Designing a minibinder against fire ant CSP8

The starting design was an 86-residue helical minibinder that rested its first two helices against the putative chemosensory protein CSP8 from Solenopsis invicta. Every structure and outcome described here was computed, and none was measured.

Target sequence: MCILAEELQPYPSEYDIYVPKILANDVVRQKAVDCYLKKGPCTEQEKLATDLFRDALKTNCKKCGEKQKEHVKILTEWFVKNQPDTWKLIIENVDS

Starting design: QQHHSSSNPTARYIRKMFLIFGSELDIDIFIEFMSVEELEDLAKEFENEIKKLKGKKSKDKKRKEKLIKDLEEALKKIREAIKRKQ

In silico complex, binder last:
């Protein structure tokens, strides 16, 4: 029962750890990308990350807090610089 | 019929990112990895956005003026990169 909660979803604090792992760890990163692109299974964390990233892009970050905006920016810059082909797949699949 | 599609996904996405972040986005990172064709499409996207912003009344006039300034500065970098890569 969530009778009193309008789920104001603050950006989960665990992403202060998870986003750096995506940047630093090829396995964590590839699993996150596979979830986003619907090419593999999603953990709950990967599903939420996918939903948050898509929502940020769909809304032009109008509902983003400062930390979420920063994470969208650093993830974008990392993929453009290091995996530009993956980045193009990510942007083509924002509304998937 | 001429089918000049400016529907380059990379250019459209970078325009969206720039609308979110303005000058906080390091545009030079994107420019480094874009082809001349993609950069030409991006320049067109920014030119169109500037025209749209200038022709539209905005409740947040200060934010609009800063965004136009940031777009113009980025457009200058994009045009310089096109020239350099040719």
């Amino acid at each position: 029962m969530c009778i009193l909660a309008e789920e104001l979803q603050p950006y989960p604090s665990e992403y202060d750890i998870y986003v750096p792992k995506i940047l630093a760890n090829d396995v964590v990163r590839q699993k996150a990308v596979d979830c986003y692109l619907k090419k593999g299974p999603c953990t709950e964390q990967e599903k939420l990350a996918t939903d948050l990233f898509r929502d940020a892009l769909k809304t032009n970050c109008k509902k983003c807090g400062e930390k979420q905006k920063e994470h969208v920016k650093i993830l974008t810059e990392w993929f453009v610089k290091n995996q530009p082909d993956t980045w193009k797949l990510i942007i083509e699949n924002v509304d998937s | 019929q001429q089918h000049h599609s400016s529907s380059n996904p990379t250019a459209r996405y970078i325009r969206k990112m720039f609308l979110i972040f303005g000058s906080e986005l390091d545009i030079d990172i994107f420019i480094e990895f874009m082809s001349v064709e993609e950069l030409e499409d991006l320049a067109k996207e920014f030119e169109n956005e500037i025209k749209k912003l200038k022709g539209k009344k905005s409740k947040d006039k200060k934010r609009k003026e800063k965004l136009i300034k940031d777009l113009e500065e980025a457009l200058k970098k994009i045009r310089e990169a096109i020239k350099r890569k040719q």

On the binder's first helix, Pro9, Thr10 and Tyr13 gathered around the target's Ile91, while Lys16, Met17, Ile20 and Phe21 covered a surface running from Leu57 to Thr76. The second helix laid Ile29, Phe30 and Phe33 along the target's Thr76 to Lys81. From the third helix, Glu38 formed a salt bridge with the target's Lys88.

1. The first mutant combined p.Tyr13Thr, p.Lys16Asn, p.Met17Leu and p.Phe33Val, and its predicted binding was stronger. Thr13 kept the tyrosine's contacts with the target's Leu57 and Ile91 but gave up Trp87 and a hydrogen bond to Thr76. Leu17 turned to Leu57 and Trp87, where methionine had touched Val72 and Thr76. Asn16 preserved the hydrogen bonds to Leu57's backbone and Asn60, and Val33 traded Lys81 for Pro84 and a backbone hydrogen bond to Lys88. Smaller side chains may have let the helices settle better, though no mutation could be credited alone. This became the current lead.

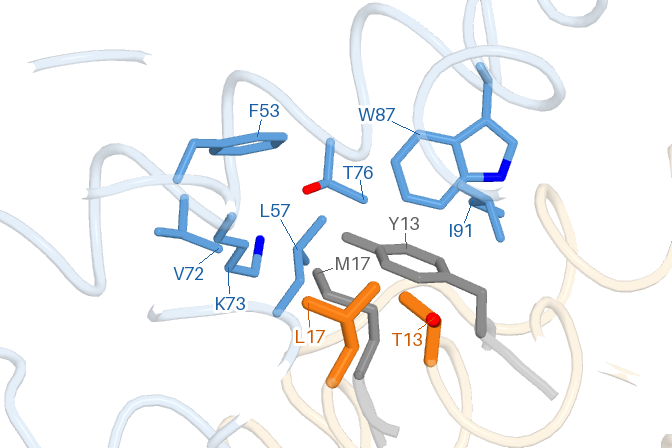
The mutations p.Tyr13Thr and p.Met17Leu near the target's Leu57, Thr76, Trp87 and Ile91, with old side chains in gray, new ones in orange and target residues in blue. Dashes in these pictures mark polar contacts in a single prediction; a bond that most other predictions lack is treated as absent in the text.

2. With p.Leu19Gln, p.Phe21Ile, p.Glu24Arg and p.Phe30Leu, the design ranked far worse. No reliable binding pose emerged. In the current lead, Phe21 lay against the target's Lys69 and Lys73, and Phe30 against Thr76, Glu77, Val80 and Trp87. Losing both rings was a plausible cause, but the changes at the peripheral Leu19 and the loop residue Glu24 could also have contributed.

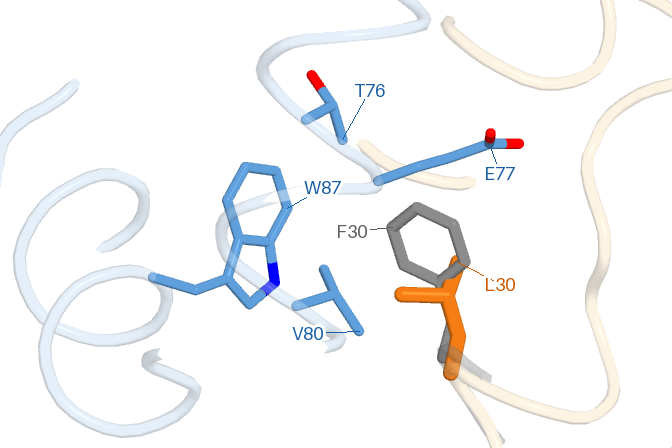
The mutation p.Phe30Leu, laid onto the earlier design's pose, beside the target's Thr76, Glu77, Val80 and Trp87.

3. Predicted binding weakened with p.Leu19Ile, p.Glu24Arg, p.Phe30Leu and p.Glu38Asp. Leu30 reached only the target's Val80, and the binder's Ile20 slipped off Asn60 and Cys61. Arg24 kept the backbone hydrogen bond to Lys73, Asp38 kept the salt bridge to Lys88, and Ile19 made no lasting contact. The thinner packing suggested, without proving, that leucine was too small for position 30.

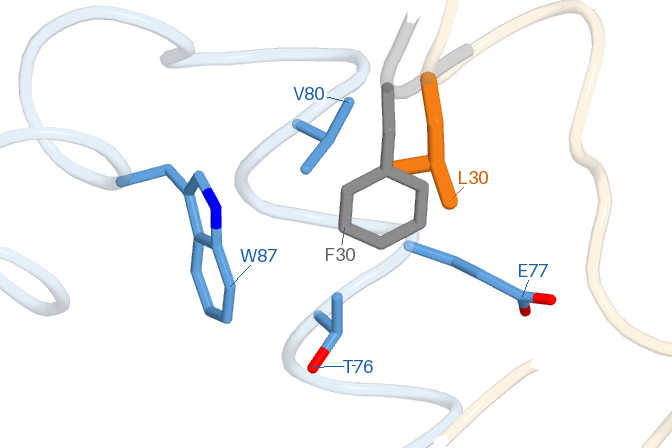
The mutation p.Phe30Leu with the target's Thr76, Glu77, Val80 and Trp87.

4. On its own, p.Thr10Leu ranked better. Threonine at this first-helix position had touched the target's Ile91, whereas leucine lay against Trp87. A longer, nonpolar side chain probably suited the broad indole ring, enough to offset contacts lost between the binder's Ile20 and Lys69 and between its Val33 and Val80. The mutant became the current lead.

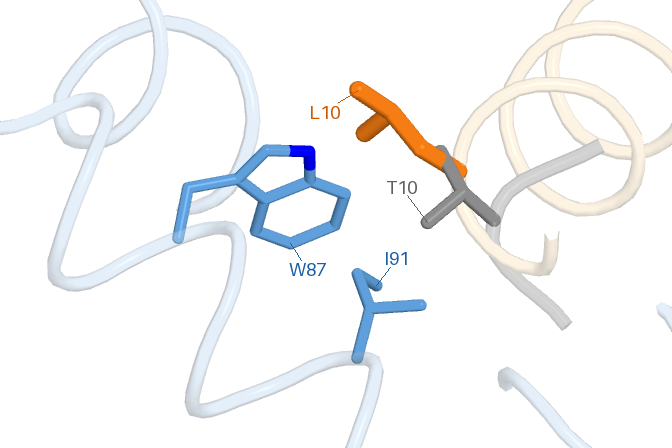
The mutation p.Thr10Leu beside the target's Trp87 and Ile91.

5. Together, p.Asn16Leu, p.Phe21Tyr, p.Glu24Gln and p.Val33Asp made predicted binding much weaker. The complex could not be modelled with confidence. Leucine could not reproduce a side-chain hydrogen bond from Asn16 to the target's Asn60, and aspartate put a charge where Val33 had met Pro84. Either might have hurt, as might the hydroxyl added at position 21 or the charge removed from the loop.

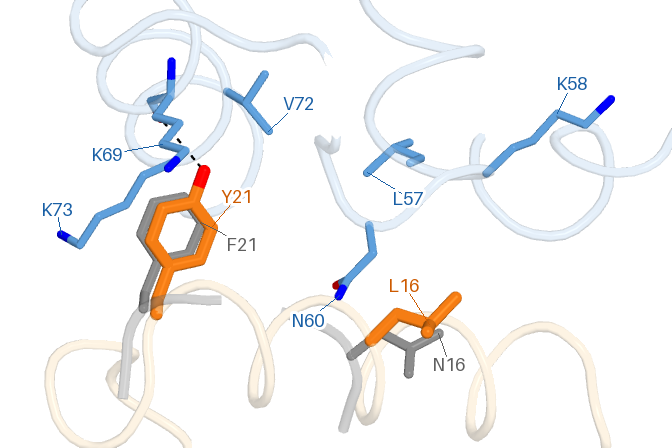
The mutations p.Phe21Tyr and p.Asn16Leu near the target's Leu57, Asn60, Lys69 and Lys73.

6. The single mutation p.Phe21Leu ranked worse. Phenylalanine had spanned the target's Lys69 and Lys73, but leucine held only Lys73, although the binder's Ile20 picked up Lys69. Lysines offer long hydrocarbon stems as well as positive tips, and an aromatic face may have suited them better.

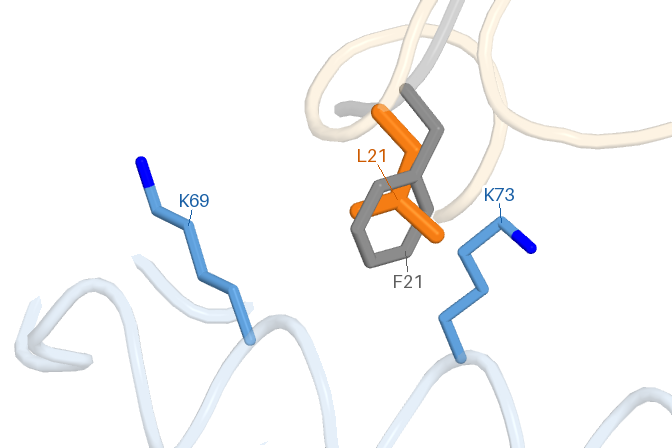
The mutation p.Phe21Leu with the target's Lys69 and Lys73.

7. A mutant carrying p.Thr13Ile, p.Leu25Phe, p.Ile29Val and p.Glu38Ala ranked far worse. It had no dependable pose. Alanine removed the charge that paired with the target's Lys88, and valine shortened a second-helix side chain that had rested on Glu77, Val80 and Lys81. Extra bulk at position 13, against Ile91, and at loop position 25 further obscured the cause.

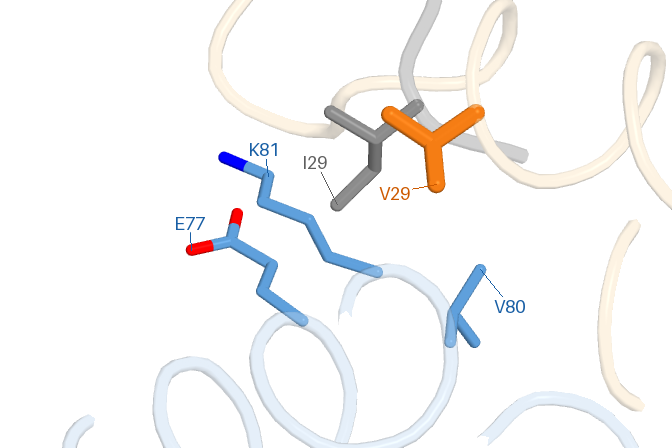
The mutation p.Ile29Val near the target's Glu77, Val80 and Lys81.

8. Predicted binding was much weaker after p.Asp26Tyr. Both the old and new residues only grazed the target's Glu77, so the contacts did not explain the drop. Aspartate often stabilizes a turn or the start of a helix, and it may have done so in this loop.

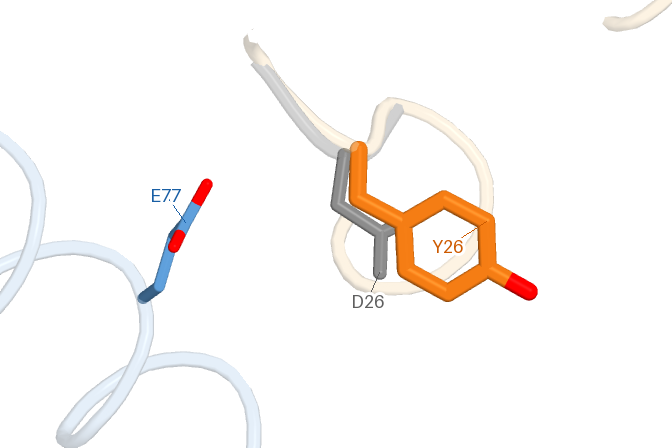
The mutation p.Asp26Tyr beside the target's Glu77.

9. Tested alone, p.Val33Asp ranked worse. Aspartate still touched the target's Pro84 and added a backbone hydrogen bond to Lys88. The likely cost was shedding water from a charged group beside a nonpolar proline ring, a penalty that valine avoided.

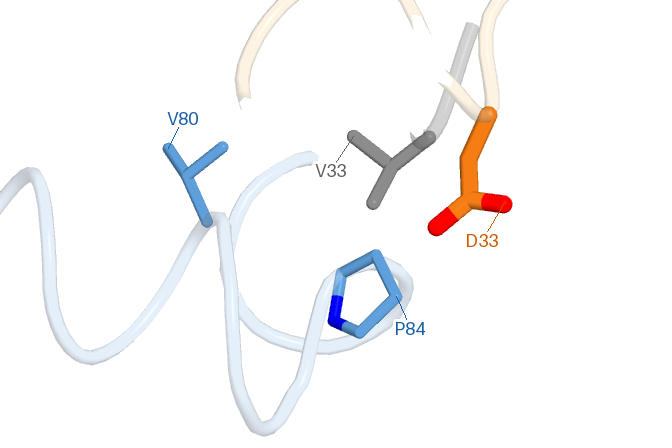
The mutation p.Val33Asp with the target's Val80 and Pro84.

10. The mutation p.Leu10Lys left predicted binding much weaker. Leucine had rested on the target's Trp87, and with lysine no convincing pose was found. The positive charge may have been unwelcome at this hydrophobic patch, particularly with the target's Lys88 next door.

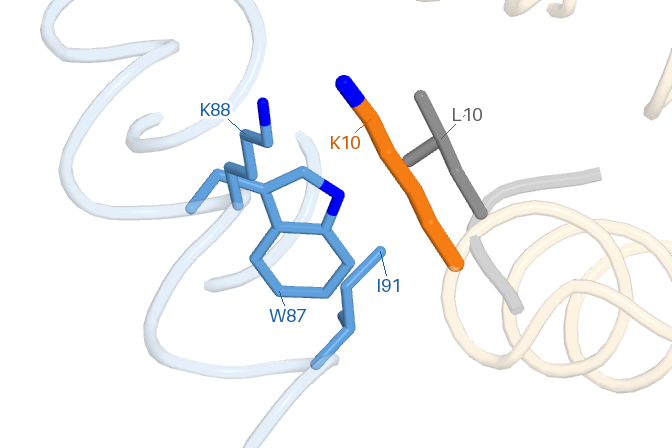
The mutation p.Leu10Lys near the target's Trp87, Lys88 and Ile91.

11. With p.Pro9Lys, predicted binding grew stronger. Proline had only brushed the target's Ile91. Lysine lay along it, hydrogen-bonded to the backbone of Glu92 and formed a salt bridge with Asp95, while the binder's Ser6 also came against Glu92. The side chain seemed well matched to this spot, with a nonpolar stem for the isoleucine and a positive tip for the acidic end of the target. This became the current lead.

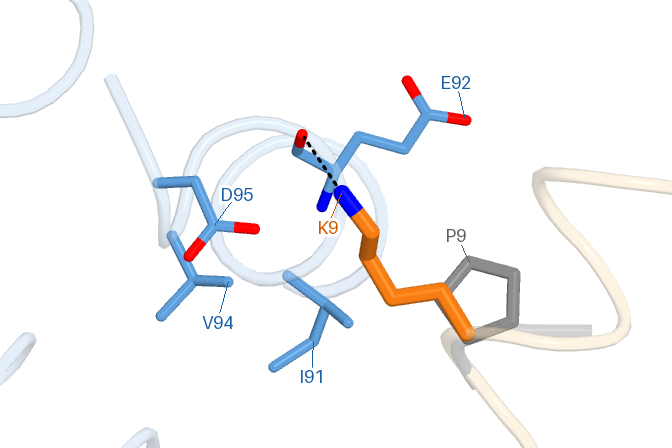
The mutation p.Pro9Lys beside the target's Ile91, Glu92, Val94 and Asp95.

12. Combining p.Leu10Val, p.Leu17Tyr, p.Glu24Lys and p.Glu38Lys gave a design that ranked far worse. Its placement on the target was uncertain. Valine shortened the side chain touching the target's Trp87 and Lys88, and tyrosine added bulk where Leu17 had fitted loosely among Leu57, Val72, Thr76 and Trp87. The charge reversals put lysines near the target's Lys73 and Lys88, inviting repulsion, but these effects could not be separated.

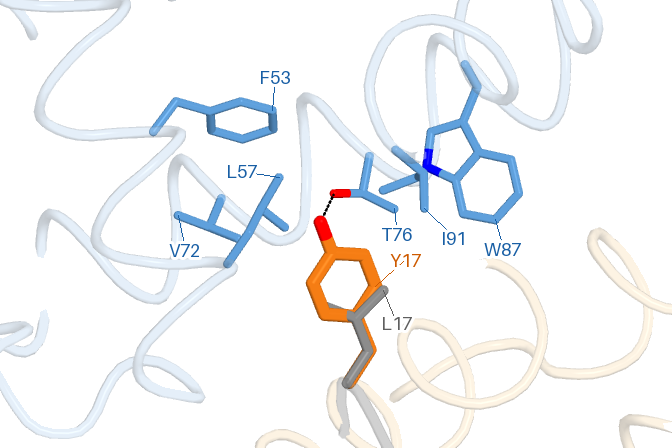
The mutation p.Leu17Tyr among the target's Leu57, Val72, Thr76 and Trp87.

13. Made again in the current lead, p.Phe21Leu ranked far worse. This time leucine touched both Lys69 and Lys73 on the target, so simple reach could not explain both results. Elsewhere the binder's Leu17 gained Leu57, but Ser6 left Glu92, Leu10 left Lys88 and Asn16 lost its hydrogen bond to Asn60. The ring may have helped seat the whole first helix.

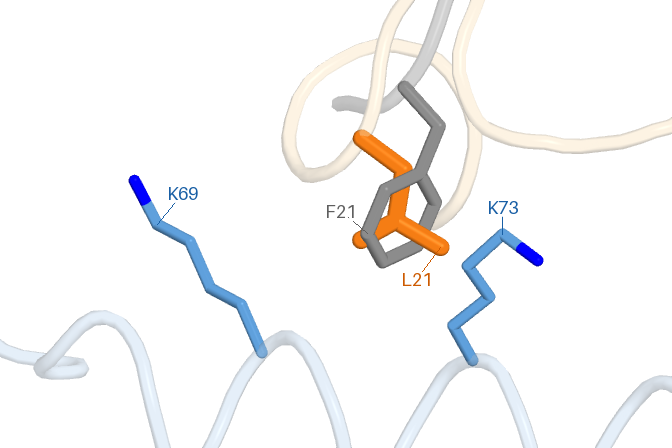
The mutation p.Phe21Leu beside the target's Lys69 and Lys73.

14. Predicted binding was weaker with p.Glu38Asp alone. The salt bridge from the third helix to the target's Lys88 disappeared, and the binder's Leu10, Ile14 and Phe30 all lost touch with Trp87, although Leu17 gained it. Aspartate had made the bridge in mutant 3, so the shorter side chain was probably just less dependable at that distance.

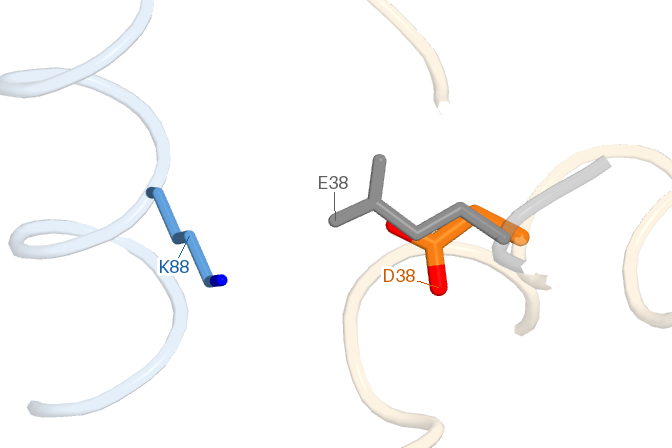
The mutation p.Glu38Asp with the target's Lys88.

15. The mutation p.Asn48Glu ranked about the same. Neither residue at this third-helix position made lasting contact with the target, which presumably left the added charge little to act on. The current lead was kept.

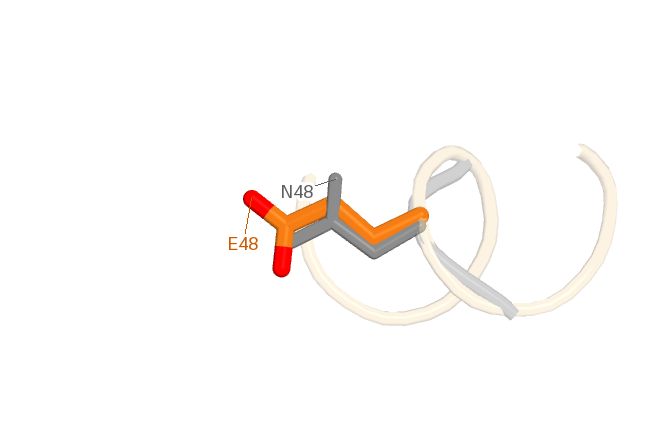
The mutation p.Asn48Glu, with no target residue close enough to draw.

16. Predicted binding was essentially unchanged by p.Lys52Glu. This position, one helical turn farther along, also stayed clear of the target before and after. Even a charge reversal seemed to matter little there, and it was not carried forward.

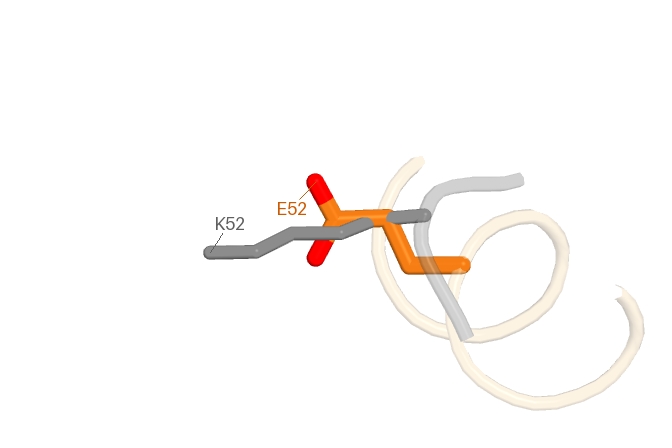
The mutation p.Lys52Glu, with no target residue near enough to show.

17. With p.Phe30Thr, the design ranked far worse. Phenylalanine had linked the target's Thr76, Val80 and Trp87, but threonine kept only Trp87. The binder's Lys9 also lost its hold on Ile91 and its salt bridge to Asp95. As with leucine in mutant 3, a smaller side chain apparently could not fill this site.

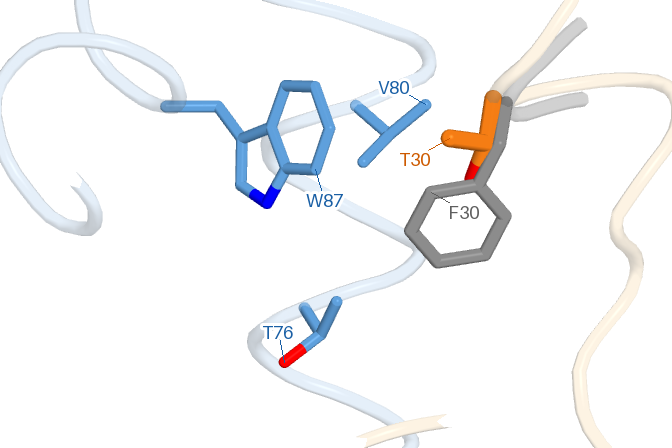
The mutation p.Phe30Thr near the target's Thr76, Val80 and Trp87.

The best design overall was mutant 11, carrying p.Pro9Lys, p.Thr10Leu, p.Tyr13Thr, p.Lys16Asn, p.Met17Leu and p.Phe33Val. It ranked far better than the starting design, and its interface was predicted with confidence.

Final design: QQHHSSSNKLARTIRNLFLIFGSELDIDIFIEVMSVEELEDLAKEFENEIKKLKGKKSKDKKRKEKLIKDLEEALKKIREAIKRKQ

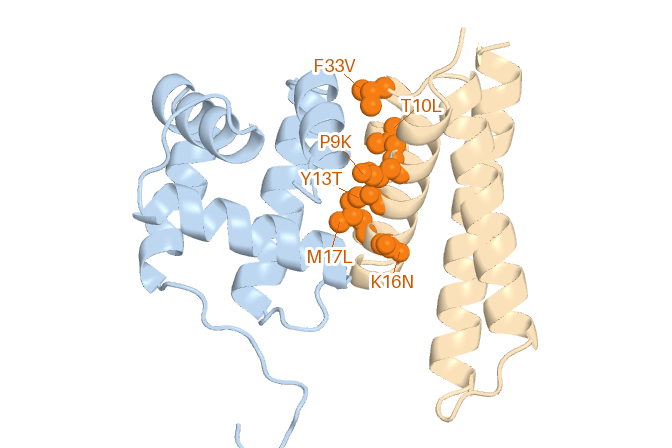
The whole final complex, with the target in pale blue, the binder in pale orange and side chains that differ from the start as orange spheres.

The predictions favored a hydrophobic center around the target's Trp87, supplied by the binder's Leu10, Ile14 and Phe30, with that ring also covering Thr76 and Val80. They favored phenylalanine at position 21 against Lys69 and Lys73, and a nonpolar valine at 33 against Pro84. At the edges they favored complementary charges with enough reach: Lys9 for Asp95 and Glu38 for Lys88. Thr13, Asn16 and Leu17 were supported only as part of a group, while Ile20 and Ile29 added packing that was never tested alone. The changes to avoid, on these predictions, were shrinking either phenylalanine, placing lysine at 10 or aspartate at 33, shortening Glu38, and replacing the loop's Asp26 with tyrosine.